A nanobody against a Salmonella enterica DsbA family protein

Our starting design is this nanobody, numbered sequentially along the chain: QVQLQESGGGLVQAGGSLRLSCAASGSISSNSVRGWYRQAPGKEREFVAGILSVGITAYADSVKGRFTISRDNAKNTVYLQMNSLKPEDTAVYYCAVFQFPGRGNVINPLAYEDYWGQGTQVTVSS

It sits on a DsbA family protein from Salmonella enterica: MTLNKTVTSDVQENTTIVEFFSFYCPPCYFFSQKLGIDNAIRDSLPAGQKMVKYHAGFLGELGDELTRAWSVAMVAGLEERVEPLLFDAVMVSRTLKTPEDIRAVFVKAGLSAEEYDRMLTSQEVAS

Structure prediction before any mutation:
């Protein structure tokens, strides 16, 4: 029997799984926080593969600010810490009213207010 | 429209094995996640295993190393091989499909569709 690489390998090497979401998106909250499938995918990825989540900024009053904040989380490696806190602040406690409230979440996650503010303007976040 | 039918549930002693099947009728998009959830009495439905269209598999921590998800695209069927079963695995097992627009490596919960089977009972006796 001759194995065909395209038939026997359903997982492509270096495949990046890309997710688009919004903290203001109720289905996204449910998919991420209640159904758990994207967290399970992230935790089960083989070496050389990764999951990257991008925030869509068109929903909600802080949509664009949350997109920039999410970029800070990605550069700082804080996604797993801040994602549930931000979803909770938007969807559950409804306490996310100002950009300063977003910064407070990052401080709670272990990034100083100074470092957060600096990173918001960095080229890595802007790109 | 997708319809899902689970089979293969039943009663098994602890340490035993079962193989669940989920046959789909209708067209499943090239950008989908197929998986298994379970619900025990009095508990919320929880994720068990999933397989993306690109072939990446994912498992809940409670089943890693014991359960294996696989698929047969020619039969439009997904399988869950359950080994080393424990009484706490007792639940109704549901198969599910989540479909997304776009390419198979892109997940978009802003626009997904979901389909669920009716469930199959798995009972593990001690």

The binder's CDR3 pairs with the target's strand at V18 and F20 and packs around target C28 and F31. CDR2 and the neighbouring framework cover a largely hydrophobic patch that includes target I17, L35, I37, A40 and I41. All structures and binding effects here are computed, and only experiments could confirm them. Each trial makes replacements in the parent sequence, the best design so far.

1. Summary for L52→Y with N105→V: a large predicted setback. In the parent, binder L52 packs against target I17 and I41, while binder N105 hydrogen-bonds to the backbone of target T16 and V18. Tyrosine adds bulk and valine removes a polar group, but the variant has no reliable pose to implicate either.

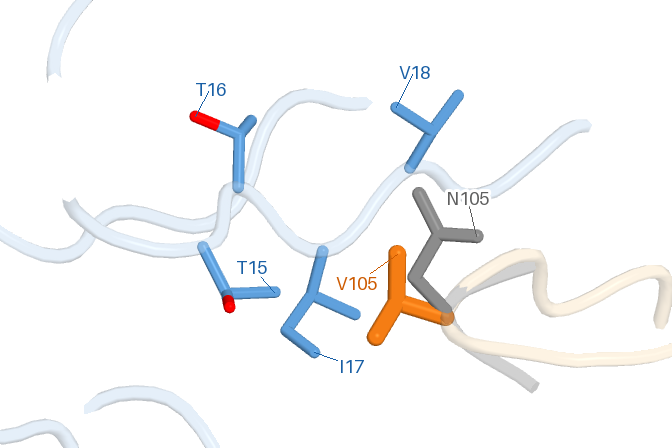
N105→V beside target T16 and V18, with the old side chain gray, the new one orange and target residues blue. Each close-up shows one of several predicted models, with close polar atoms joined by dashes; the description keeps to bonds found in a majority of the models.

2. As far as binding goes, A58→F with A111→N is predicted to be beneficial. Binder F58 keeps alanine's contacts with target A40 and I41 and also reaches I37, plausibly covering more hydrophobic surface. Binder position 111 makes no lasting contact either way. The pair enters the parent sequence.

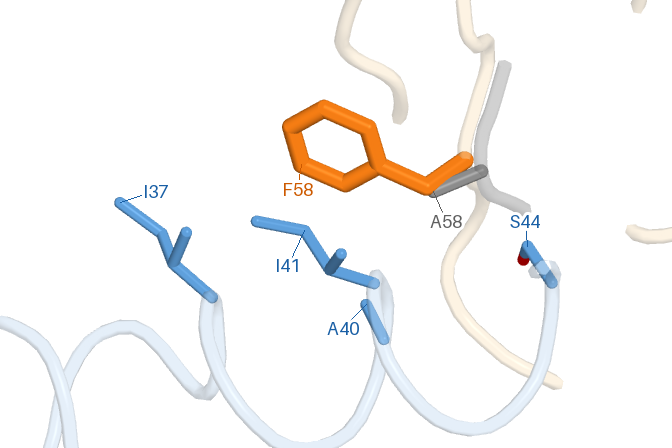
A58→F beside target I37, A40 and I41.

3. F58→H with P109→V seems, in the model, to diminish affinity sharply. The parent's F58 lies on target I37, A40 and I41, and its P109 on target E19, C28 and F31. Histidine may be too polar, or branched valine may disturb the loop; no trustworthy pose emerges to tell us.

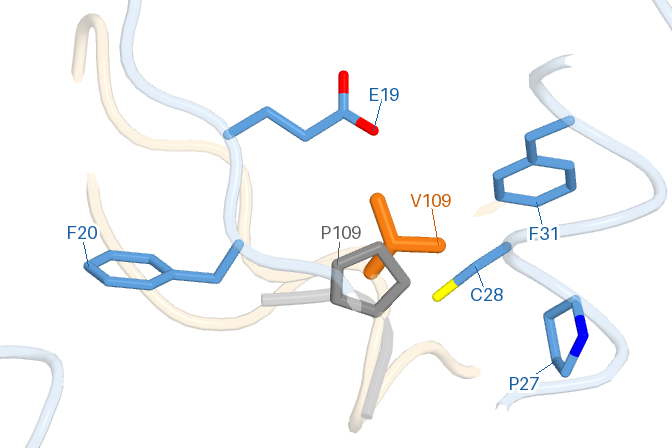
P109→V beside target E19, C28 and F31.

4. Next we evaluate F98→L with L110→I. This binder is predicted to bind about as strongly as the parent. Binder L98 still meets target F31, suggesting that a ring is dispensable here. Binder I110 retains target F21, C25 and F58 but loses F20 and C28. The parent stays.

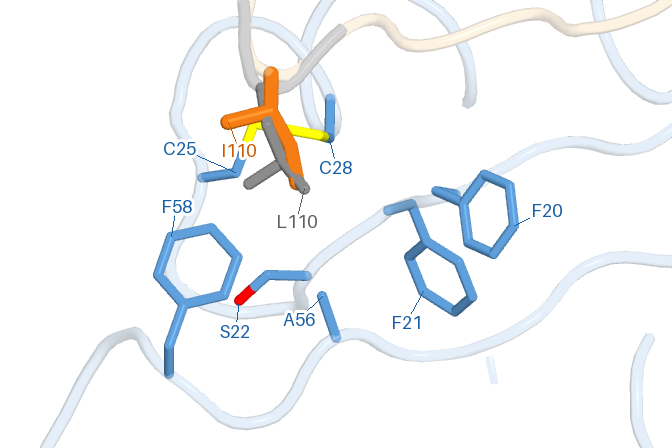
L110→I among target F20, F21, C25, C28 and F58.

5. The outcome of L52→K with F98→W is a heavy loss in predicted engagement. Lysine puts a charge where binder L52 touches target I17, and tryptophan enlarges the ring that meets target F31. Either could be unwelcome, but the pose is too uncertain to say.

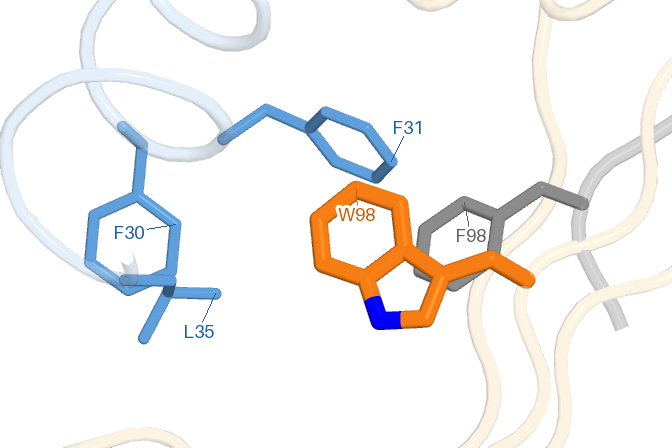
F98→W beside target F30, F31 and L35.

6. V54→Y with F98→S strongly disfavors complex formation in the prediction. Binder V54 only grazes target D10, V11, Q12 and I17, while binder F98 rests on target F31. The variant cannot be placed reliably. Since leucine appears tolerated at 98, serine may be too small and polar, though the tyrosine could equally be responsible.

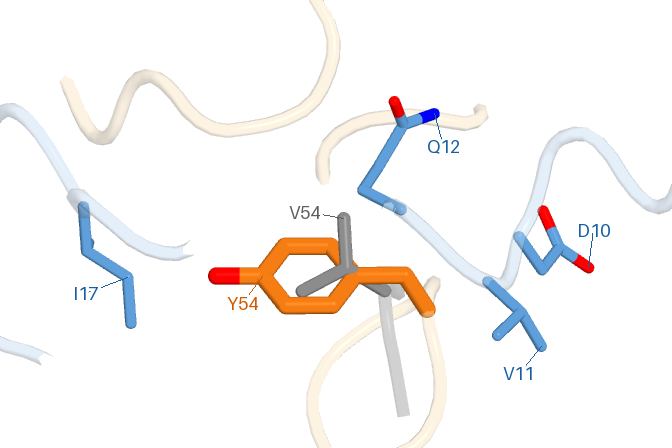
V54→Y beside target D10, V11, Q12 and I17.

7. Summary for V54→I with F58→I: a predicted improvement. With one more carbon, binder I54 packs against target I17, which valine only brushes. Binder I58 keeps target A40 and I41 and trades I37 for S44, while binder F47 takes up target I37. Both replacements are carried forward, their separate contributions unknown.

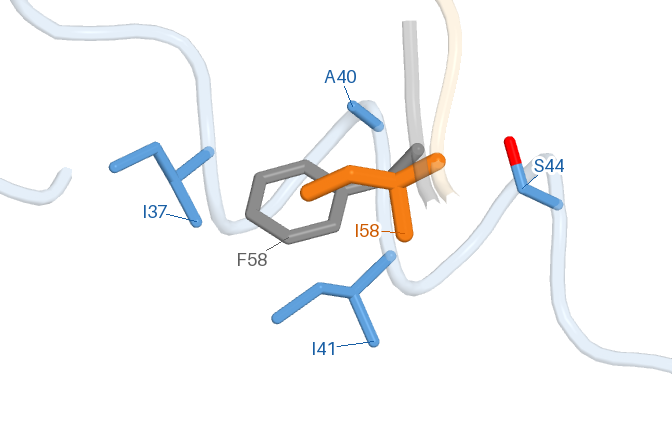
F58→I beside target I37, A40, I41 and S44.

8. For predicted binding, L52→F with Y59→I is very detrimental. Binder F52 keeps target I17 and adds I41, and binder I59 preserves the backbone hydrogen bond to target S44. Binder F47 slips off target I37, but the contacts hardly explain so large a drop.

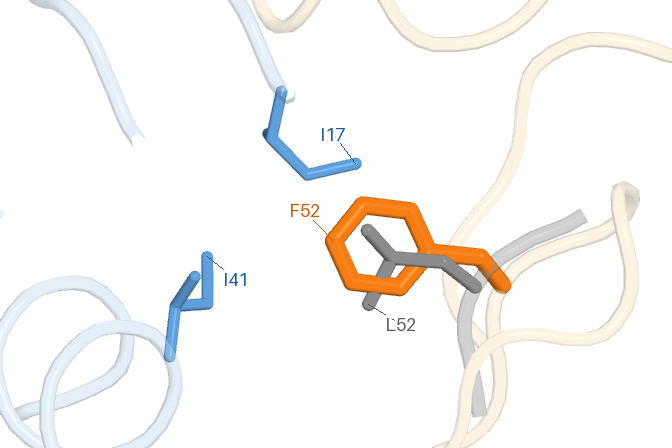
L52→F beside target I17 and I41.

9. I107→M with Y112→D seems to cut modelled affinity severely, and no dependable pose remains. The parent's I107 pairs with the backbone of target V18 and F20 and packs on I17, E19 and F31; its Y112 covers target P27 and F31. Methionine may brace the strand less well, and aspartate offers little to a nonpolar surface.

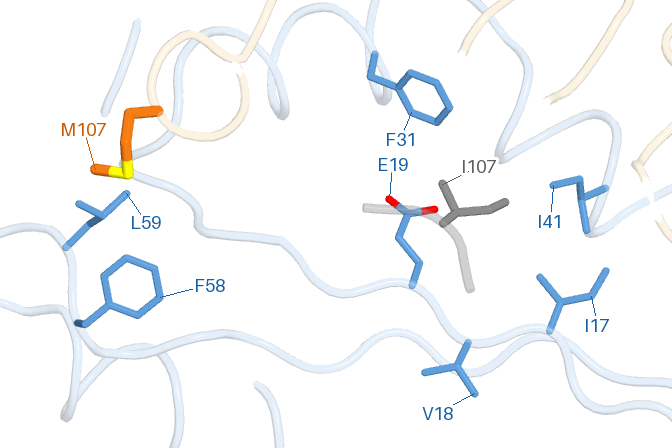
I107→M, laid onto the earlier design's pose, beside target I17, V18, E19 and F31.

10. Now we evaluate I58→F with P109→L. This binder is expected to bind far more strongly than the parent. Binder F58 regains target I37. Binder L109 keeps proline's contacts with target E19, C28 and F31 and adds a backbone hydrogen bond with F20. Proline lacks a backbone NH, so supplying one plausibly extends the strand pairing. Binder E44 also gains a salt bridge to target K34, although hydrogen bonds to target L35 and S44 disappear. This pair makes the new parent.

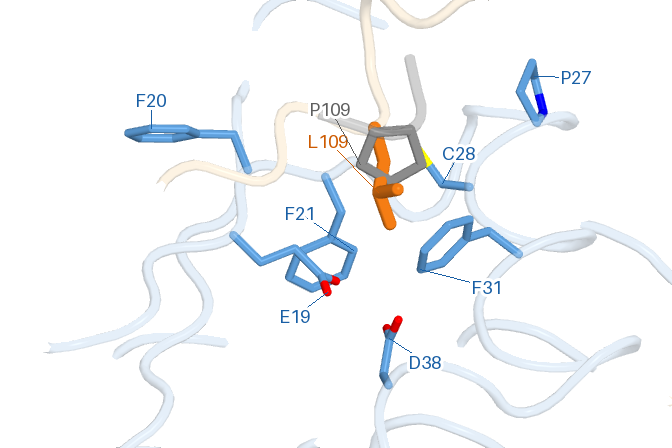
P109→L beside target E19, F20, C28 and F31.

11. The outcome of F58→I with Y112→F for target engagement is a predicted loss. Binder I58 again trades target I37 for S44. Binder F112 still packs on target P27 but lacks tyrosine's hydrogen bond to its backbone. Because F58→I also belongs to an improving pair in trial 7, the missing hydroxyl is a reasonable suspect, though unproven.

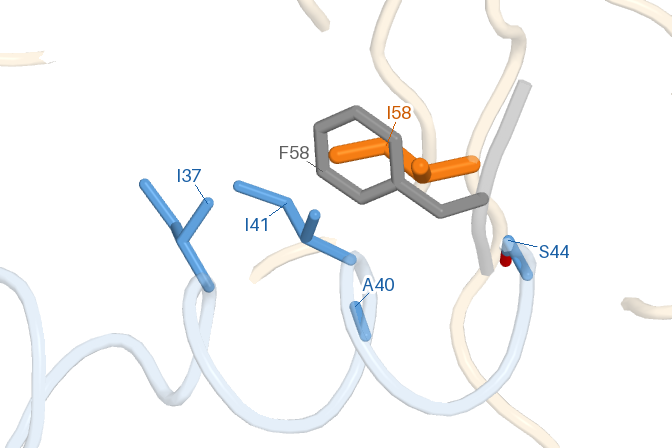
F58→I beside target I37, A40, I41 and S44.

12. I54→N with L109→Y is predicted to disfavor complex formation markedly. Binder N54 loses isoleucine's contact, which in this parent is with target Q12. Binder Y109 retains leucine's contacts and adds hydrogen bonds to target E19 and D38. Those bonds may not repay the cost of shielding acidic groups from water, or the loss may lie at 54.

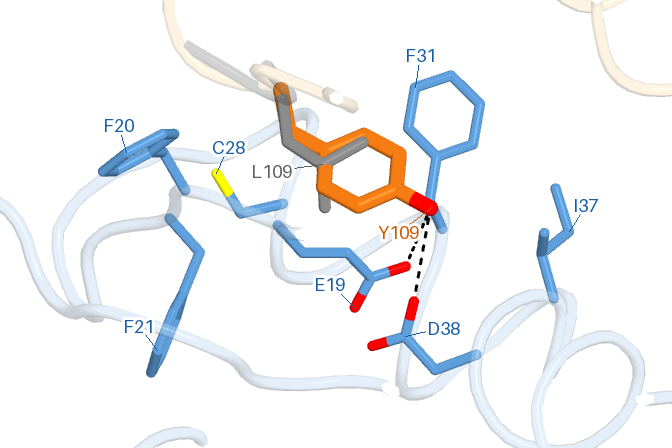
L109→Y beside target E19, F20, C28, F31 and D38.

13. Summary for L52→I with Y112→N: a predicted setback. Binder I52 touches target I41 just as leucine does. Binder N112 loses both the packing and the hydrogen bond at target P27, suggesting that a short polar side chain cannot stand in for tyrosine.

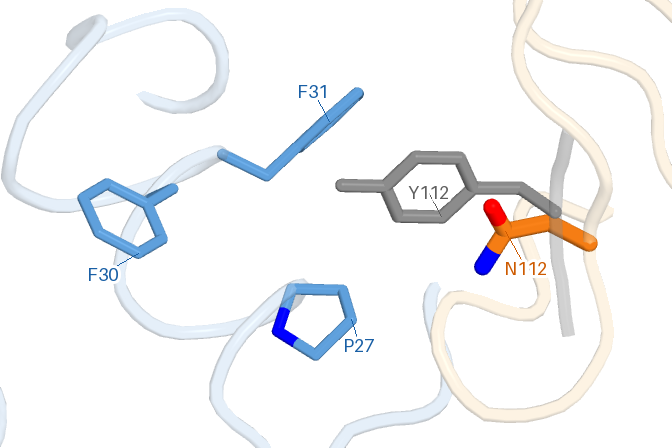
Y112→N beside target P27, F30 and F31.

14. As far as modelled binding goes, I54→V with G55→K is highly detrimental. Binder V54 meets target T8 instead of Q12, and binder K55 forms a salt bridge with target E13, where glycine has no stable contact. Meanwhile binder I107 loses target F31 and binder L110 loses target F20. Perhaps an outlying salt bridge cannot offset looser central packing.

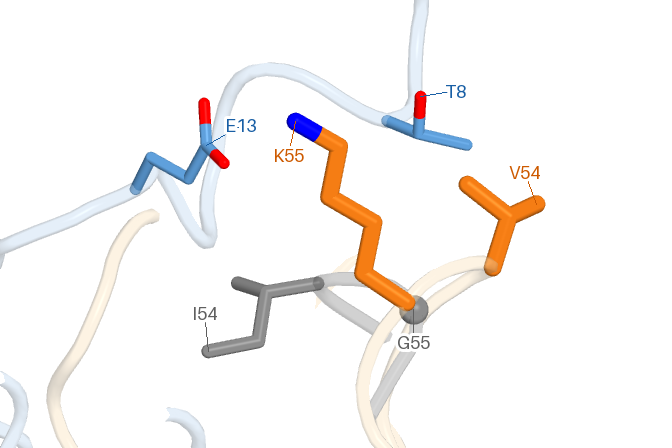
I54→V and G55→K beside target T8 and E13, with the old binder laid onto the new pose.

15. I56→Y with Y59→L seems to diminish predicted affinity. Binder Y56 keeps target L45 and P46, adds V11 and I17, and hydrogen-bonds to Q49. Binder position 59 only skims target A40 and S44 with either side chain. The contacts leave this decline unexplained.

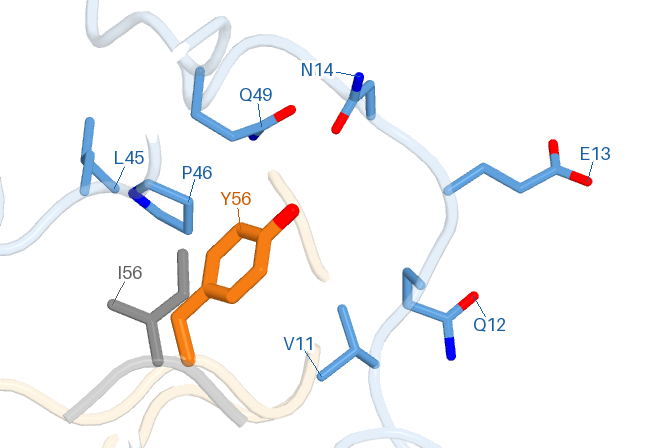
I56→Y beside target V11, L45, P46 and Q49.

The best design comes from trial 10 and carries V54→I, A58→F, P109→L and A111→N. Its modelled interface is confident, and its predicted binding far exceeds that of the start.

Its sequence is: QVQLQESGGGLVQAGGSLRLSCAASGSISSNSVRGWYRQAPGKEREFVAGILSIGITFYADSVKGRFTISRDNAKNTVYLQMNSLKPEDTAVYYCAVFQFPGRGNVINLLNYEDYWGQGTQVTVSS

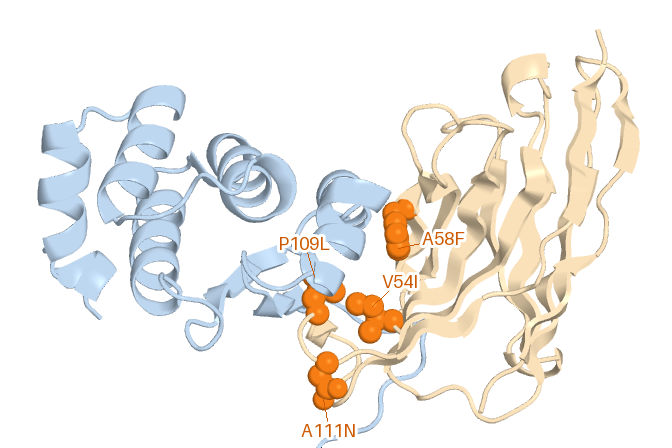
The final complex, with the target pale blue, the binder pale orange and side chains that differ from the start as orange spheres.

So what does this target want? The predictions favor a CDR3 that pairs with the target's strand at V18 and F20 through binder N105, I107 and L109, the last offering a backbone NH and an aliphatic side chain. Around it, they favor hydrophobic cover for target F31 from binder F98 and F100, and for target F21, C25 and C28 from binder L110. Leucine at 98 together with isoleucine at 110 appears tolerated. Tyrosine suits binder 112, where it both packs and hydrogen-bonds at target P27.

In CDR2, the predictions favor leucine at 52, isoleucine at 54 and 56, and phenylalanine or possibly isoleucine at 58, over target A40 and I41. They advise against polar or charged side chains on these hydrophobic contacts, against enlarging binder 52 or 98, and against adding polar bonds at the expense of packing. Because replacements always come in pairs, each single-position preference remains an inference.